# A minibinder on a strand edge of NusA

The starting design is a 70-residue minibinder that lays its first strand alongside a strand of transcription elongation factor NusA from the TACK group.

Target sequence: MQTPFDDFCLRSNVLCKSCDRKIKSGEYSQTDLEISKFLLEQTQGIHQLSDTVFRKAILDGEYLVLVLGKNQSHNFLTQGRKIIKDLSRKYGRRVKVIEDGQNVREFLESLLAPATIMALNTIWLPDGTTETKIILSRQVRRKKSEIESLKRLAKMIKGIDIRIEFA

Starting binder: NKDVYVSAEQDENGKKYIEIRTKDSGKYLWEDFKNDPGKFIKLLKEYGFSEEVAKKILKEIQEEFEKADQ

In silico complex, binder last:
């Protein structure tokens, strides 16, 4: 498991100058440090996850979003199910797994899983602004607070304004 | 007013549609507006869009569909 912090710093709980600067500069949060240490510990002896990259964590509402390296989310979701369950319990949040460098459709599919995106359309409003309209299957309905958090996450991560409807 | 919007949509066969969402929503073929931009502008003005915004939207929809064709 690769993280923004050196393995030695995570194991010793003593940050080197470089890792300390990452926290003090605001580039990474204390939560990023905590999750990095947890992932390093929990992936010890899991060969299939040795090259998996953890970039950062994003917390909003009921969600904990893990940003992984490109093309690594599927392998982590399959090989790290216990780790995901343990993280969810530790933080009291539902874990979402996304990848660095995803396009908008790939990002939304990851963010809204296991719901199926039935339609994804650009919409234009009378003031000339745009939103991304998403139609989800009726099989997965979410409460209002979850929808609002997903909107904030989409804005924060991809800079898009989303509108969610159910088929 | 977020209840009024223009949507550019494409079905599984690649057929392109414009939906204008209001209380009395209508669905239109893109080809009808592509070949008659004035018709699109006039229609959006009826739904409360300014002419300037309607022209901008038409251009952006054209770009969106051209991108989808690549």

Binder Val6 and Ala8 form backbone hydrogen bonds with target Trp124 and Thr122, while the binder's second helix covers Trp124. Residues numbered above 100 always belong to the target here, and all others to the binder.

All structures and mutational effects are computed predictions, not measurements. Each mutant is made from and compared with the baseline, the best design so far.

## Lys2 to Arg, Val53 to Ile

Loop residue Lys2 forms a salt bridge with target Glu131 and a backbone hydrogen bond to Arg163. Helical Val53 grazes the target's Leu125, Pro126 and Gly128. The mutant is predicted to boost binding and becomes the baseline. Arg2 keeps both bonds and adds packing on Leu125, despite nearing the like charge of Arg163. Ile53 settles against Pro126, Asp127 and Gly128. Either longer side chain may help by filling space.

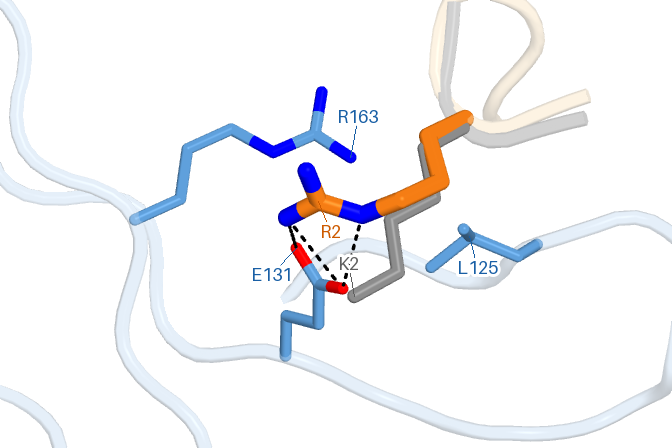
Lys2 to Arg near Leu125, Glu131 and Arg163, with the old side chain gray, the new orange and target residues blue. Each close-up shows one of several predicted models, with close polar atoms joined by dashes; only those that persist from model to model count as bonds in the text.

## Val6 to Phe, Arg21 to Asp

Val6 pairs with the backbone of target Trp124, and Arg21, on the second strand, lies near the like-charged Lys133. Predicted binding is far weaker, and no reliable pose emerges. Aspartate should relieve repulsion, but it forms strands poorly, and phenylalanine may crowd the pairing.

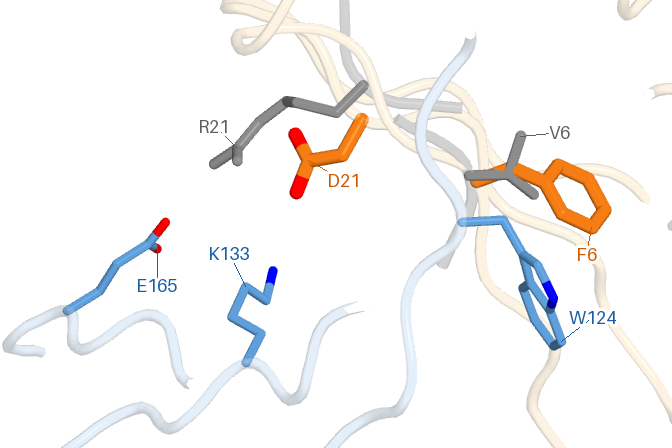
Val6 to Phe and Arg21 to Asp, with target Trp124, Lys133 and Glu165.

## Ser7 to Met, Ser25 to Thr

Ser7, on the pairing strand, only brushes target Asn121, Thr122 and Ile123. Ser25 has no lasting contact. The result is a predicted gain, and both mutations are kept. Met7 packs against Asn121 and Ile123, and Ala8 gains a backbone hydrogen bond to Asn121. Since Thr25 stays off the target, methionine's flexible, nonpolar reach is the likelier cause.

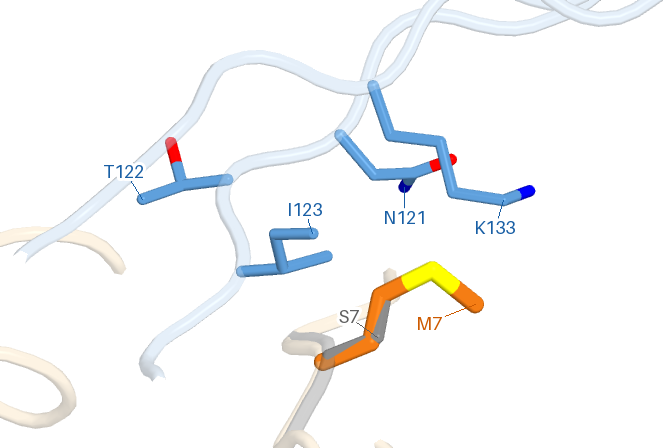
Ser7 to Met beside target Asn121, Thr122, Ile123 and Lys133.

## Tyr5 to Phe, Ala8 to Leu, Ile61 to Leu

Tyr5 lies against target Ile123, Leu125, Lys133 and Arg163. Strand residue Ala8 and helical Ile61 both touch Trp124. A large predicted loss follows. Phe5 retains only Ile123, and the backbone bonds from position 8 to Asn121 and Arg2 to Arg163 disappear. Extra bulk at position 8 may disturb the pairing.

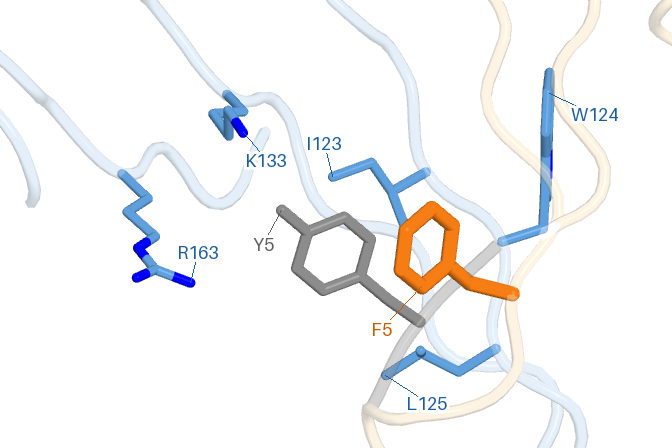
Tyr5 to Phe among target Ile123, Leu125, Lys133 and Arg163.

## Phe49 to Tyr, Ile57 to Thr

Loop residue Phe49 rests on target Leu125 and Pro126, and helical Ile57 on Trp124. Predicted binding is essentially unchanged, so the baseline stays. Tyr49 adds packing and a hydrogen bond to the Trp124 backbone, while Thr57 still touches that residue. The new bond may offset a smaller nonpolar surface at 57.

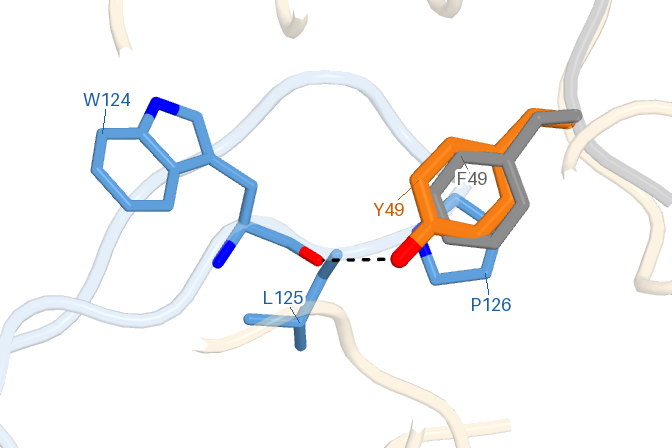
Phe49 to Tyr beside target Trp124, Leu125 and Pro126.

## Val4 to Ile, Glu60 to Val

Val4, just before the first strand, touches target Pro126. Helical Glu60 packs against Trp124 and hydrogen bonds to it. The pair is predicted to diminish binding sharply. Both new residues keep their packing, but the Glu60 bond goes and Ala8 loses its hold on the target, suggesting a loosened strand.

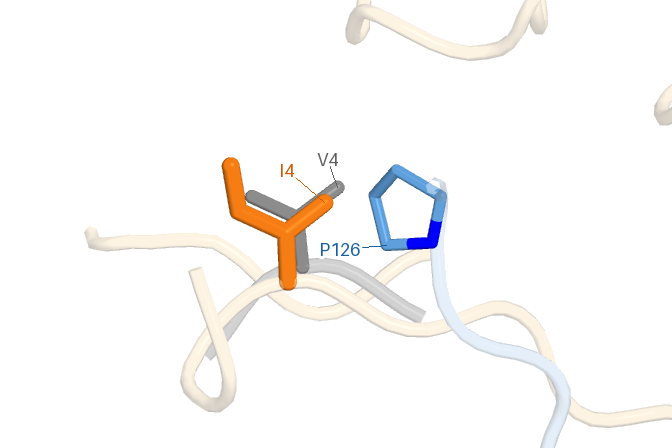
Val4 to Ile next to target Pro126.

## Tyr5 to Ile, Glu9 to Thr

Tyr5 spans target Ile123, Leu125, Lys133 and Arg163, whereas Glu9, further along the strand, now just grazes Asn121. Predicted binding is greatly reduced. Ile5 reaches only the nonpolar pair, Thr9 makes no lasting contact, and the backbone bonds to Arg163 and Asn121 are lost. A flat ring probably suits the long lysine and arginine side chains better.

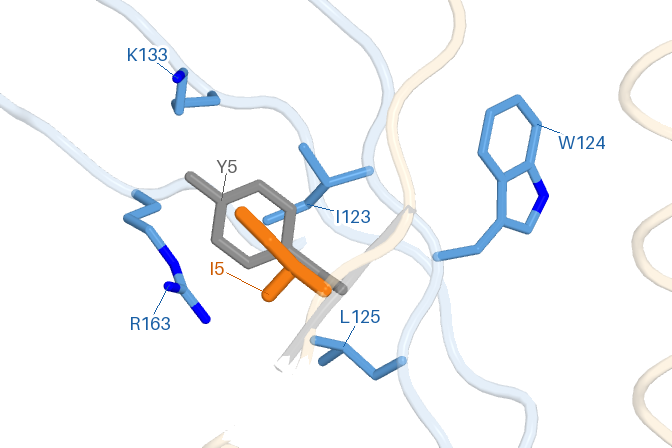
Tyr5 to Ile among target Ile123, Leu125, Lys133 and Arg163.

## Met7 to Phe, Glu60 to Ser

Met7 covers target Asn121 and Ile123, and Glu60 bonds to Trp124. This mutant is predicted to be strongly deleterious, with no dependable pose. A rigid ring may not fit where methionine bends, though serine could also contribute.

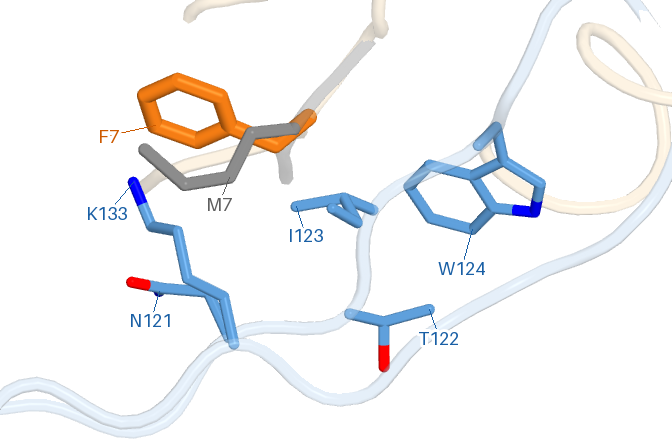
Met7 to Phe near target Asn121, Ile123 and Lys133.

## Val4 to Leu, Met7 to Pro

Val4 sits on target Pro126, and Met7 lies between the strand-pairing residues. Predicted binding is much weaker, and the binder's placement becomes uncertain. Proline is the likelier cause, since its ring restricts the backbone and removes an amide hydrogen mid-strand.

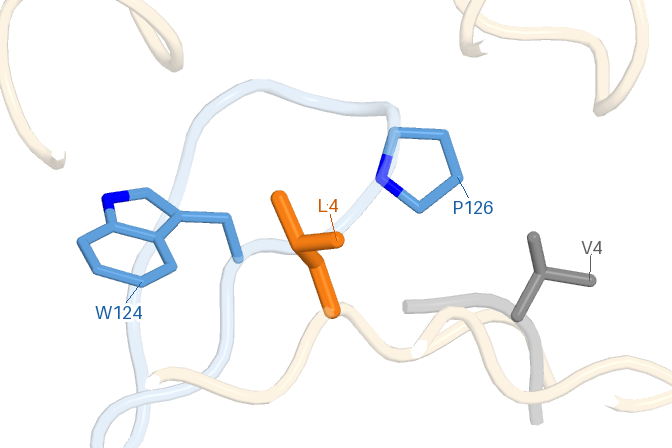
Val4 to Leu, overlaid on the earlier pose, with target Trp124 and Pro126.

## Ile53 to Pro, Ile61 to Met

Ile53 contacts the target loop from Pro126 to Gly128, and Ile61 contacts Trp124. The combination is predicted to be neutral and is not kept. Pro53 holds only Asp127, but binder Lys56 and Ile57 take up Gly128, perhaps compensating. Met61 preserves the nonpolar cover on Trp124.

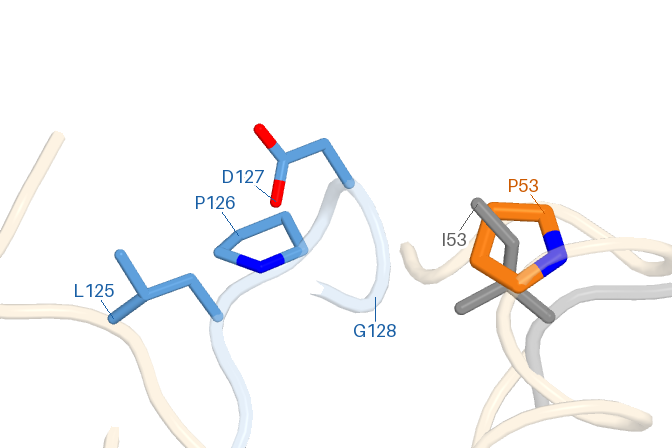
Ile53 to Pro against the target stretch from Leu125 to Gly128.

## Tyr5 to Phe, Ala8 to Met

Tyr5 covers target Ile123 and its neighbours, while Ala8 bonds to Asn121 and Thr122 and touches Trp124. Here there is a predicted loss. Phe5 keeps Ile123 and Lys133, but Glu64 loses its hydrogen bond to Thr122. Like leucine, Met8 lacks the Asn121 bond, again suggesting limited room.

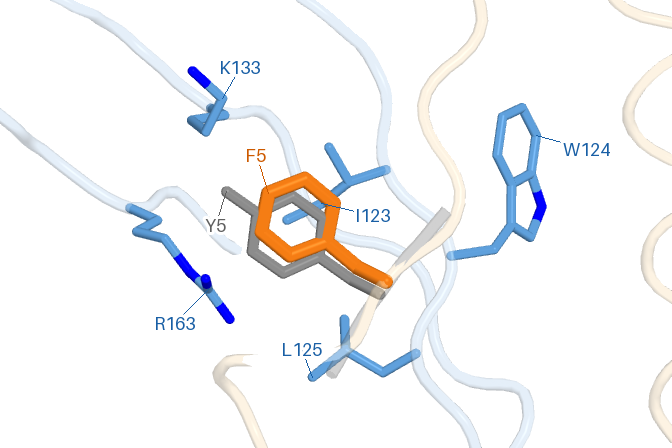
Tyr5 to Phe with target Ile123, Leu125, Lys133 and Arg163.

## Arg2 to Lys, Glu9 to Ile, Glu66 to Lys

Arg2 engages target Leu125, Glu131 and Arg163. Glu9 skims Asn121, and helical Glu66 has no lasting contact. Predicted binding holds about level, and the baseline stands. Lys2 keeps the packing, salt bridge and backbone bond, so either long cation seems to serve. The other positions remain peripheral.

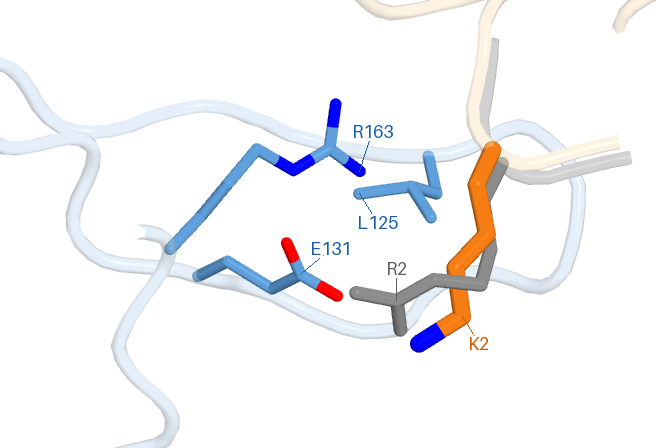
Arg2 to Lys near target Leu125, Glu131 and Arg163.

## Glu9 to Leu, Lys27 to Arg

Glu9 lies at the fringe by target Asn121, and Lys27, on the third strand, is off the interface. These mutations leave predicted binding about the same and are dropped. Neither new side chain engages the target any further, which probably explains the indifference.

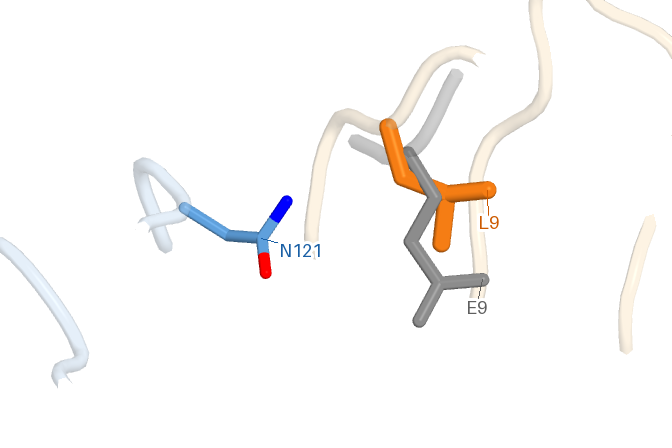
Glu9 to Leu near target Asn121.

## Tyr5 to Phe, Lys56 to Arg

Tyr5 rests on target Ile123, Leu125, Lys133 and Arg163, while helical Lys56 brushes Gly128. The pair is predicted to be neutral and is not adopted. Phe5 keeps all but Leu125, and Arg56 has no lasting contact. The hydroxyl thus seems dispensable, pointing toward position 8 in the earlier Phe5 mutants.

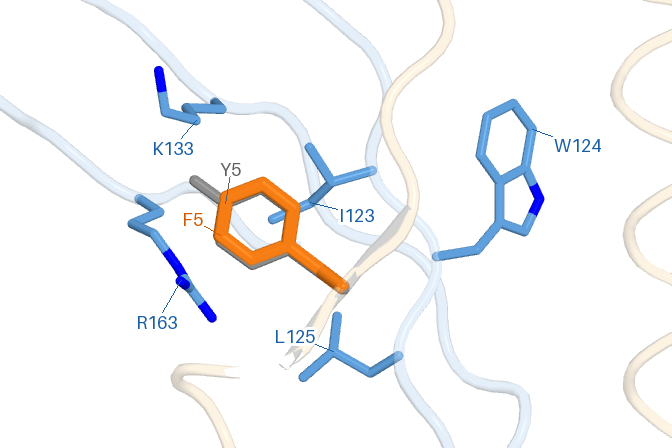
Tyr5 to Phe beside target Ile123, Leu125, Lys133 and Arg163.

## Arg2 to Ser, Met7 to Val

Arg2 pairs with target Glu131, and Met7 lies over Asn121 and Ile123. Predicted binding is severely reduced. Short, uncharged Ser2 gives up the salt bridge and the Arg163 bond. Val7 still packs, but Ala8 loses its backbone bonds, so the interface appears to loosen at both ends of the strand.

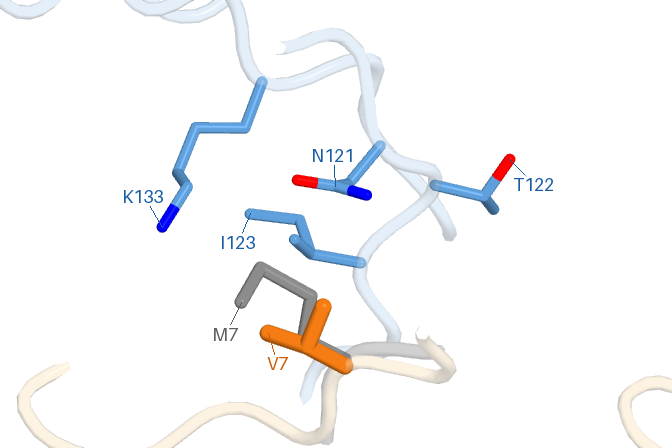
Met7 to Val beside target Asn121, Thr122, Ile123 and Lys133.

## Ile53 to Asn, Glu60 to Tyr, Ile61 to Val

In the helix, Ile53 meets the target's Pro126 loop, and Glu60 and Ile61 meet Trp124. The outcome is a large predicted loss, with a shifted pose. Tyr60 reaches Val104 and Thr122, but polar Asn53 scarcely meets the loop, and Arg2 loses its salt bridge and backbone bond. The new contacts apparently cannot replace the old.

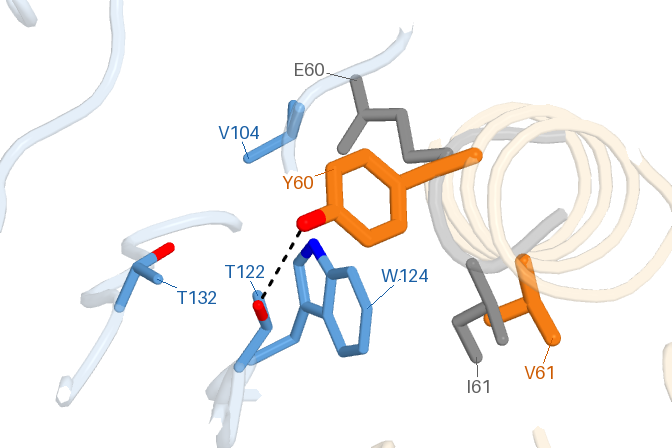
Glu60 to Tyr and Ile61 to Val, with the old binder overlaid on the new pose, near target Val104, Thr122 and Trp124.

## Arg2 to Asn, Tyr5 to Leu, Glu60 to Val

The original residues contact target Glu131, the patch around Ile123, and Trp124, respectively. Together the mutations are predicted to diminish binding greatly, leaving no trustworthy pose. Removing both the positive charge and the ring plausibly costs too much, though their shares cannot be separated from that of Val60.

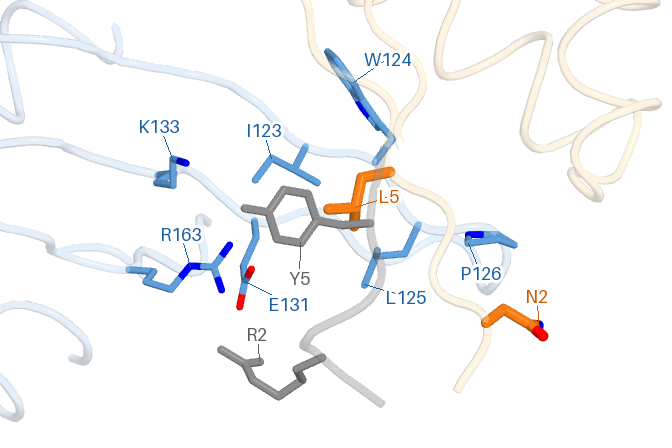
Tyr5 to Leu and Arg2 to Asn, with target Ile123, Leu125, Glu131, Lys133 and Arg163.

## Ile18 to Leu, Thr22 to Ala, Glu60 to Gly

Strand residue Ile18 and loop residue Thr22 make no lasting target contact, while Glu60 packs against and bonds to Trp124. Predicted binding is improved, and all three mutations are kept. Gly60 hardly touches Trp124, and Leu18 and Ala22 remain off the target, so contacts do not explain the gain. The Glu60 hydrogen bond is evidently not essential.

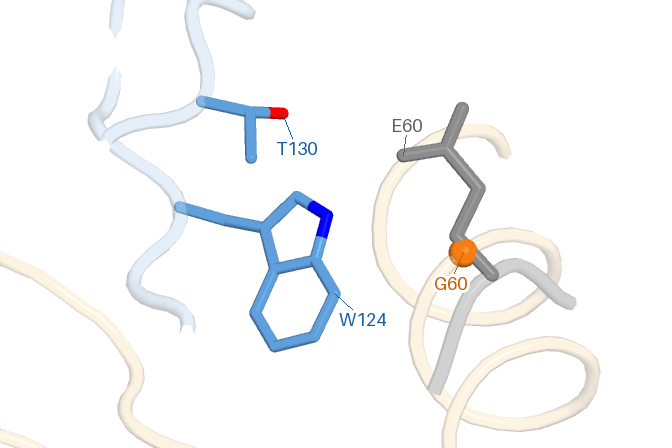
Glu60 to Gly near target Trp124 and Thr130.

## What the target asks of a binder

This last mutant is the best overall, with a confidently modelled interface and far stronger predicted binding than the start. It carries Arg2, Met7, Leu18, Ala22, Thr25, Ile53 and Gly60.

Final binder: NRDVYVMAEQDENGKKYLEIRAKDTGKYLWEDFKNDPGKFIKLLKEYGFSEEIAKKILKGIQEEFEKADQ

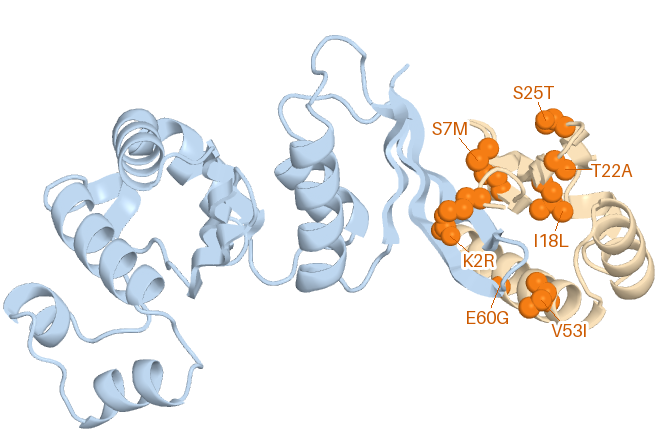
The final complex, with the target pale blue, the binder pale orange and side chains that differ from the start as orange spheres.

The predictions favor a strand that pairs through binder positions 6 and 8 with the target backbone from Asn121 to Trp124. Along it, they favor an aromatic ring at 5, methionine at 7 over Ile123 and a small residue at 8, preceded by arginine or lysine at 2 for Glu131. Val4, Phe49 and Ile53 supply nonpolar cover for Pro126. Ile57 and Ile61 do the same for Trp124, with Glu64 bonding to Thr122.

Although mutations were always tested in combination, the predictions argue against short polar residues at 2, aliphatic ones at 5, bulk at 6 or 8, and proline or a rigid ring at 7. Above all, they favor avoiding changes that disturb the strand pairing.